# Side-chain replacements in a minibinder against a Faecalibaculum DNA repair protein

The starting design is a 91-residue minibinder that lays its second and third helices along the helices of a Faecalibaculum DNA repair protein, or possibly one domain of it. All structures and binding outcomes here are computational estimates, and none has been measured.

Target sequence: MKEKELKKLSRLQLVDLLIESTEENERLKTLVQKLSDELESRRIECRKAGNIAQAALQLNGVFEAAQQAAEDYLNEIRQQTERAAP

Starting design: SMVERLERQHEELARRAARLRSEDARGLAQLFIDRFERDLRLYRAIRDNPGDDSEELLRAVRRNMANSIEAFAIFVRLAEDADADAAADSS

Backbone model:
């Protein structure tokens, strides 16, 4: 959202954006916790296997999946906010 | 002020995120970066267009900004630890 577009919004629209921001914040906190758990689990498995190359591939895959999940969460919230705005 | 402190923390986290070795981790960091900057623009818009509810709205946006920085900081630390693990395993 560009700053000049925000200056044109009504107070009700600003409140809706704040609600969206709050929901996104909660979803990203959940994502960070899931990422932390997944990275720890993969560290344990890679240490058991002793496979350095596999560990690097698994860590990159975790970040890729997390980025996609975050984008999906944020898109869902924005669609819900747009439906509620009228 | 609190917002100035959060802006400084954001800038430091963004610099650290730029040094992450994983392109996917840098991409995820960009989502945190864009989100904070959007909330900062929202804060400024409310501040510059005051109304009866301005103090409540500004307080809520500041809380969201602080929570965003907390989450971003945890993410950056996790990604830095992953980079360190990968470097140690490669040597």
């Amino acid at each position: 959202m560009k700053e000049k577009e925000l200056k044109k919004l009504s107070r009700l629209q600003l409140v809706d954006l704040l609600i969206e921001s709050t929901e996104e914040n909660e979803r990203l906190k959940t994502l960070v916790q899931k990422l932390s758990d997944e990275l720890e689990s993969r560290r344990i498995e890679c240490r058991k296997a002793g496979n350095i190359a596999q560990a690097a591939l698994q860590l990159n895959g975790v970040f890729e999946a997390a980025q996609q999940a975050a984008e999906d969460y944020l898109n869902e919230i924005r669609q819900q906010t747009e439906r509620a705005a009228p | 002020s609190m917002v100035e402190r959060l802006e400084r923390q954001h800038e430091e986290l963004a610099r650290r995120a730029a040094r992450l070795r994983s392109e996917d981790a840098r991409g995820l960091a960009q989502l945190f970066i864009d989100r904070f900057e959007r909330d900062l623009r929202l804060y400024r818009a409310i501040r510059d267009n005051p109304g009866d509810d301005s103090e409540e709205l500004l307080r809520a946006v500041r809380r969201n900004m602080a929570n965003s920085i907390e989450a971003f900081a945890i993410f950056v630390r996790l990604a830095e630890d992953a980079d360190a693990d990968a470097a140690a395993d490669s040597s």

Binder helix 2 runs from target Phe63, past a polar patch around target Ser21 and Glu24, to the target's N-terminus. Helix 3 returns along target Leu18, Val32 and Leu35. Each variant is built on the best design so far, the parent sequence. Residues belong to the binder unless marked as the target's.

## Valine for Ala45, threonine for Ala71

Valine in place of Ala45, with threonine in place of Ala71, is predicted to boost binding greatly. Ala45 meets only target Leu6, whereas valine also reaches target Glu3 and Lys7. Thr71 settles against target Lys29 and Val32, which alanine only grazes. Both probably fill spare room, though their contributions cannot be separated. Both are carried forward.

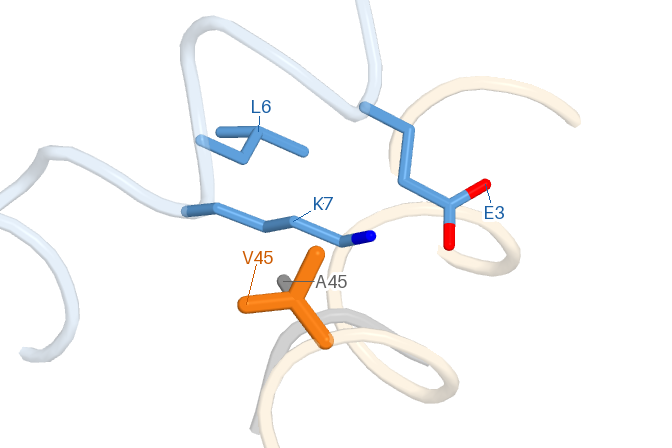
Valine (new, orange) in place of Ala45 (old, gray), beside target Glu3, Leu6 and Lys7 (blue). The close-ups each come from a single predicted structure, whose polar contacts are dashed; the discussion ignores those that don't recur across predictions.

## Glutamine for Leu28, isoleucine for Ala82

With glutamine in place of Leu28 and isoleucine in place of Ala82, the variant is expected to be a much weaker binder. Residue 28 leaves target Ala66 and Gln67 for target Phe63, Ile82 makes little contact, and Phe32 loses its hydrophobic packing. Burying a polar amide may be the cost.

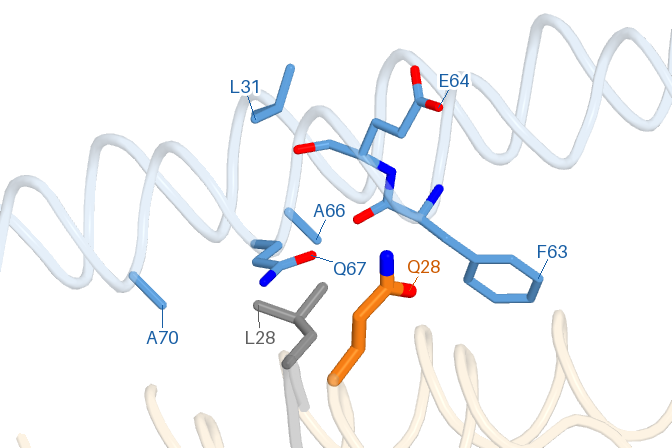
Glutamine in place of Leu28, near target Phe63, Ala66 and Gln67.

## Histidine for Gly27, valine for Asn64

Histidine in place of Gly27 and valine in place of Asn64 leave predicted binding about level, so neither is kept. His27 rests against target Gln67. Val64 trades hydrogen bonds to target Leu18 and Thr22 for packing against target Leu18 and Ser21, and the gains and losses may cancel.

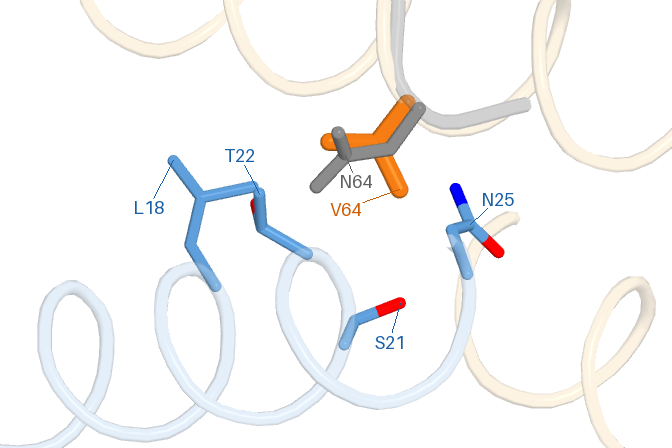
Valine in place of Asn64, among target Leu18, Ser21, Thr22 and Asn25.

## Tyrosine for Ile74, leucine for Phe75

Tyrosine in place of Ile74, together with leucine in place of Phe75, is expected to give a stronger binder. Both positions keep touching target Val32. Tyrosine adds packing and a hydrogen bond at target Ser36, which plausibly outweighs the smaller leucine's loss of target Leu35 and Phe63. The pair joins the parent sequence.

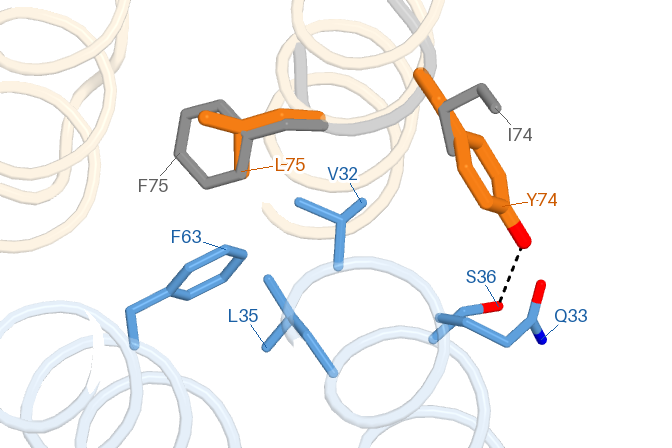
Tyrosine in place of Ile74 and leucine in place of Phe75, with target Val32, Leu35, Ser36 and Phe63.

## Tyrosine for Asn64

Tyrosine in place of Asn64 is predicted to diminish binding sharply. Asparagine sits against target Thr22 and hydrogen-bonds to it, and a ring may be too bulky there. This variant cannot be placed reliably on the target, so its contacts are unknown.

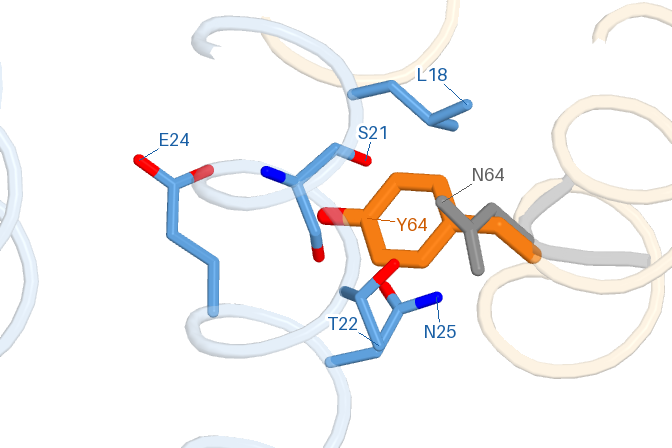
Tyrosine in place of Asn64, overlaid on the parent's pose near target Ser21, Thr22 and Asn25.

## Tyrosine for Asn64, serine for Tyr74

Combining tyrosine in place of Asn64 with serine in place of Tyr74 is expected to make a far weaker binder. Tyr64 lies against target Ser21 and Asn25 without asparagine's hydrogen bonds, and Ser74 loses target Ser36. Since Tyr64 is damaging alone, serine's share is unclear.

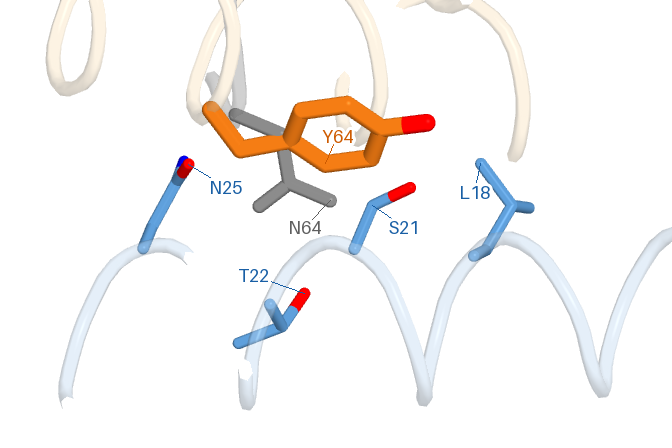
Tyrosine in place of Asn64, beside target Leu18, Ser21, Thr22 and Asn25.

## Tryptophan for Ser54

Predicted binding is essentially unchanged with tryptophan in place of Ser54. Serine only brushes target Arg11, and the indole finds no lasting partner, suggesting a peripheral position. The parent sequence stands.

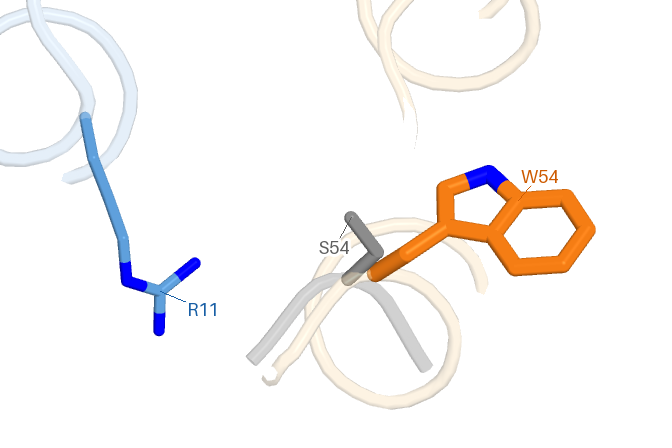
Tryptophan in place of Ser54, near target Arg11.

## Proline for Gly27, isoleucine for Val61

Proline in place of Gly27 and isoleucine in place of Val61 are predicted to diminish binding. Pro27 holds no contact, and Ile61, though larger, loosens against target Leu18. Asp24 moves from target Phe63 and Glu64 to target Leu35 and Arg42, perhaps because proline distorts helix 2.

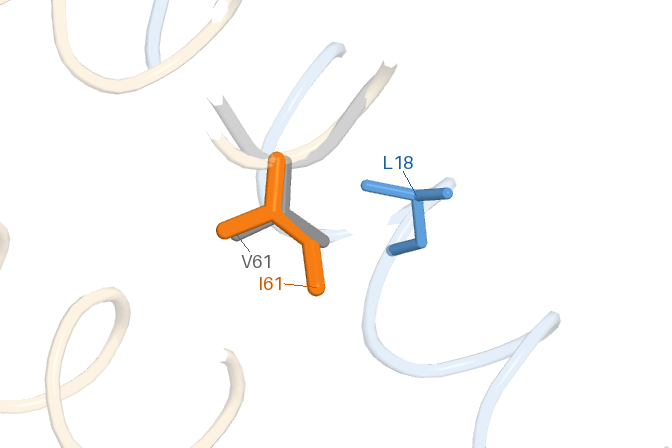
Isoleucine in place of Val61, next to target Leu18.

## Alanine for Arg35 and Asp89

A weaker binder is expected with alanine in place of both Arg35 and Asp89. Arginine forms a salt bridge with target Glu24, hydrogen-bonds to target Ser21 and Asn25, and leans on target Leu28 and Leu74. Alanine gives up nearly all of this. Ala89 still touches target Ile52, making position 35 the likelier cause.

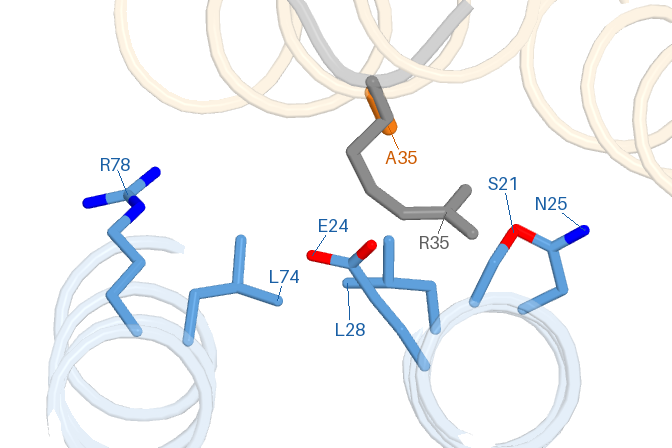
Alanine in place of Arg35, facing target Ser21, Glu24 and Asn25.

## Serine for Leu78, leucine for Asp89

Serine in place of Leu78, alongside leucine in place of Asp89, is predicted to diminish binding greatly. Ser78 hydrogen-bonds to target Ser36 but surrenders leucine's packing there and on target Leu35. Residue 89 shifts from target Ile52 to target Cys46, and helix 2 contacts rearrange too. Lost hydrophobic cover is one plausible reason.

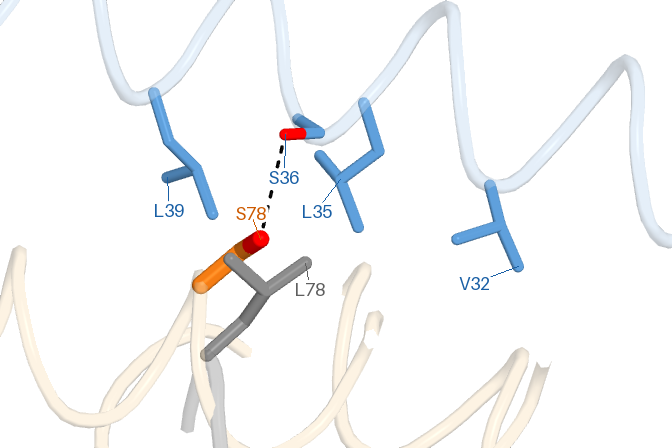
Serine in place of Leu78, by target Val32, Leu35, Ser36 and Leu39.

## Glutamate for Ala25, serine for Asn64

The variant with glutamate in place of Ala25 and serine in place of Asn64 is expected to be a much weaker binder. Glu25 loses alanine's contact with target Phe63, whose ring probably suits a small nonpolar neighbour better. Ser64 hydrogen-bonds to target Asn25 but lets go of target Thr22. Either replacement could be responsible.

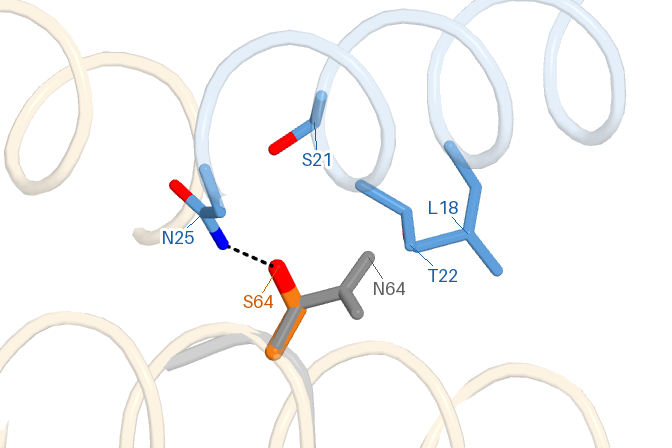
Serine in place of Asn64, near target Thr22 and Asn25.

## Glycine for Asp39, tyrosine for Val45

Glycine in place of Asp39, with tyrosine in place of Val45, is predicted to diminish binding. Tyrosine reaches target Leu9 and Leu14 and adds hydrogen bonds to the target backbone. Glycine, however, drops the hydrogen bond to target Ser21 and may destabilize helix 2, so this pair does not show how tyrosine would fare alone.

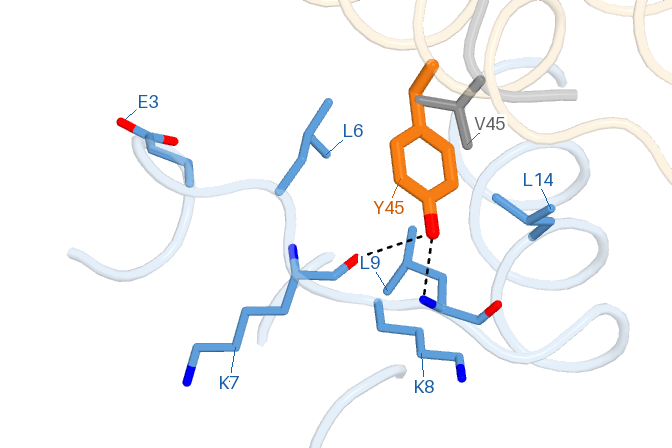
Tyrosine in place of Val45, among target Leu6, Lys7, Leu9 and Leu14.

## Serine for Asp24

Serine in place of Asp24 is predicted to boost binding. Both side chains lie against target Phe63 and Glu64, but aspartate brings a negative charge close to that glutamate. Neutral serine probably relieves the repulsion while preserving the packing, and it enters the parent sequence.

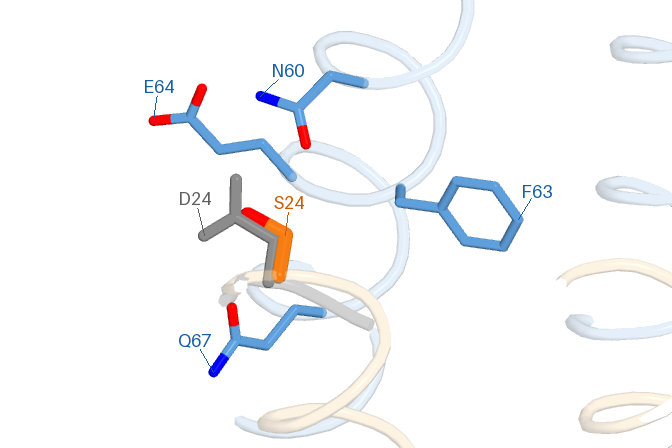
Serine in place of Asp24, beside target Phe63 and Glu64.

## Alanine for Asp39, proline for Arg44

Alanine in place of Asp39 and proline in place of Arg44 are expected to yield a weaker binder. The hydrogen bond to target Ser21 disappears again. Arg44 has only a glancing contact with target Glu3 to lose, but proline may disrupt the helix, so the cause is ambiguous.

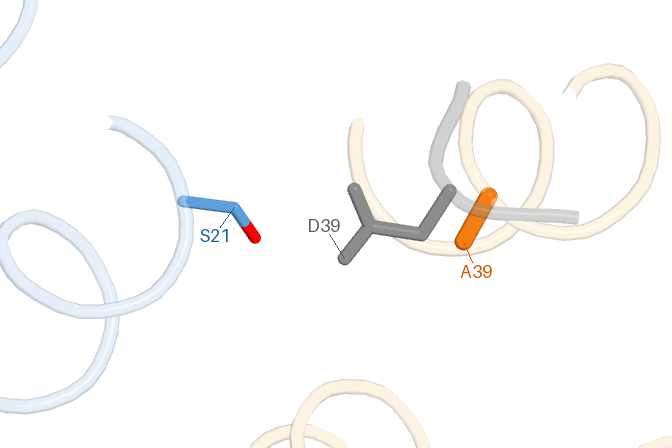
Alanine in place of Asp39, opposite target Ser21.

## Glutamate for Asp89

Glutamate in place of Asp89 makes no appreciable difference to predicted binding. The longer side chain keeps the same charge and the same contact with target Ile52. Aspartate stays.

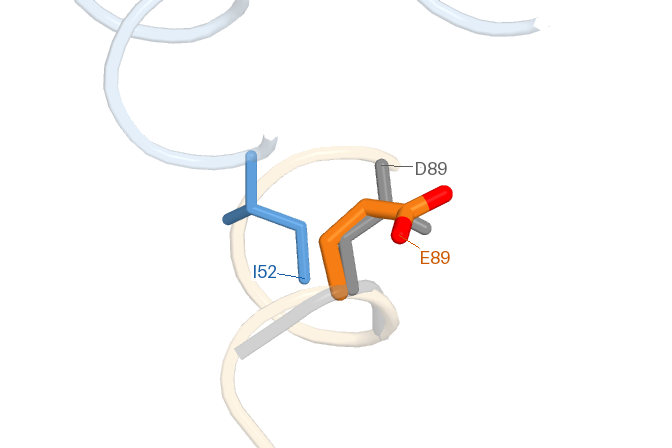
Glutamate in place of Asp89, next to target Ile52.

## Leucine for Arg35

Leucine in place of Arg35 is predicted to diminish binding. It still meets target Leu74 but cannot supply the salt bridge to target Glu24 or the hydrogen bonds to target Ser21 and Asn25. This single replacement suggests that the site needs arginine's polar head as well as its aliphatic stem.

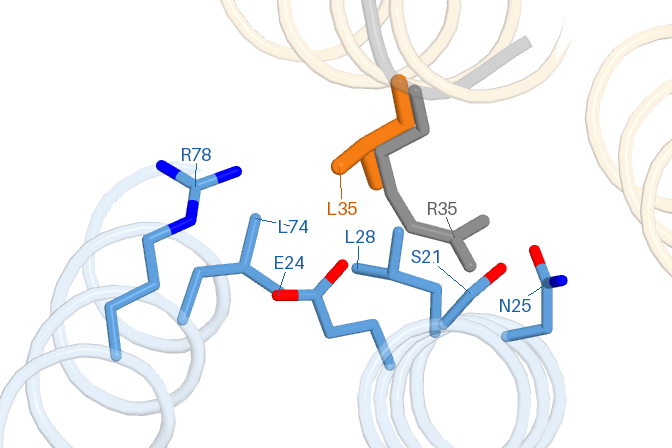
Leucine in place of Arg35, with target Ser21, Glu24, Asn25 and Leu74.

## Glutamate for Leu28, asparagine for Arg35

With glutamate in place of Leu28 and asparagine in place of Arg35, a far weaker binder is expected. Glu28 only skims target Ala66 and Gln67, where leucine packs. Asn35 touches target Leu28 but seems too short for arginine's polar partners. Between them, binder Leu31 loses target Ala70, Glu71 and Leu74, suggesting that this whole stretch loosens.

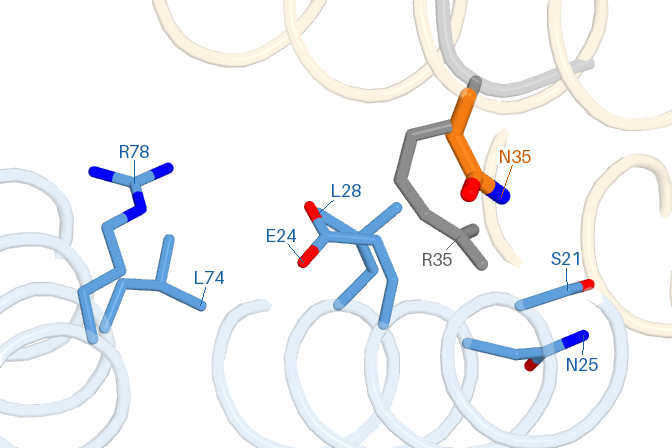
Asparagine in place of Arg35, near target Ser21, Glu24, Asn25 and Leu28.

## The final design and what the target wants

The best design carries Ser24, Val45, Thr71, Tyr74 and Leu75, and is expected to be a much stronger binder than the start.

Final design: SMVERLERQHEELARRAARLRSESARGLAQLFIDRFERDLRLYRVIRDNPGDDSEELLRAVRRNMANSIETFAYLVRLAEDADADAAADSS

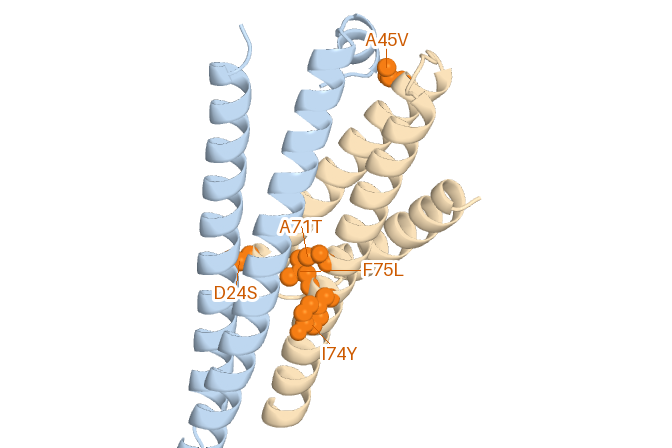
The final complex, with the target pale blue, the binder pale orange and side chains changed from the start as orange spheres.

At the polar centre, the predictions favor arginine at 35, pairing with target Glu24, and a compact residue at 64, where asparagine fits and valine appears tolerated. They also lean toward keeping Asp39 against target Ser21, though it is only replaced in pairs.

On either side, paired replacements point toward close packing: leucines at 28 and 78, alanine at 25, Val45 with Thr71, and Tyr74 with Leu75. Beside target Glu64, neutral serine is favored over aspartate at 24. Positions 54 and 89 seem more permissive.

The predictions argue against tyrosine at 64 and against removing arginine at 35. With less certainty, they also disfavor polar or charged residues at 25, 28 and 78, and proline within helix 2.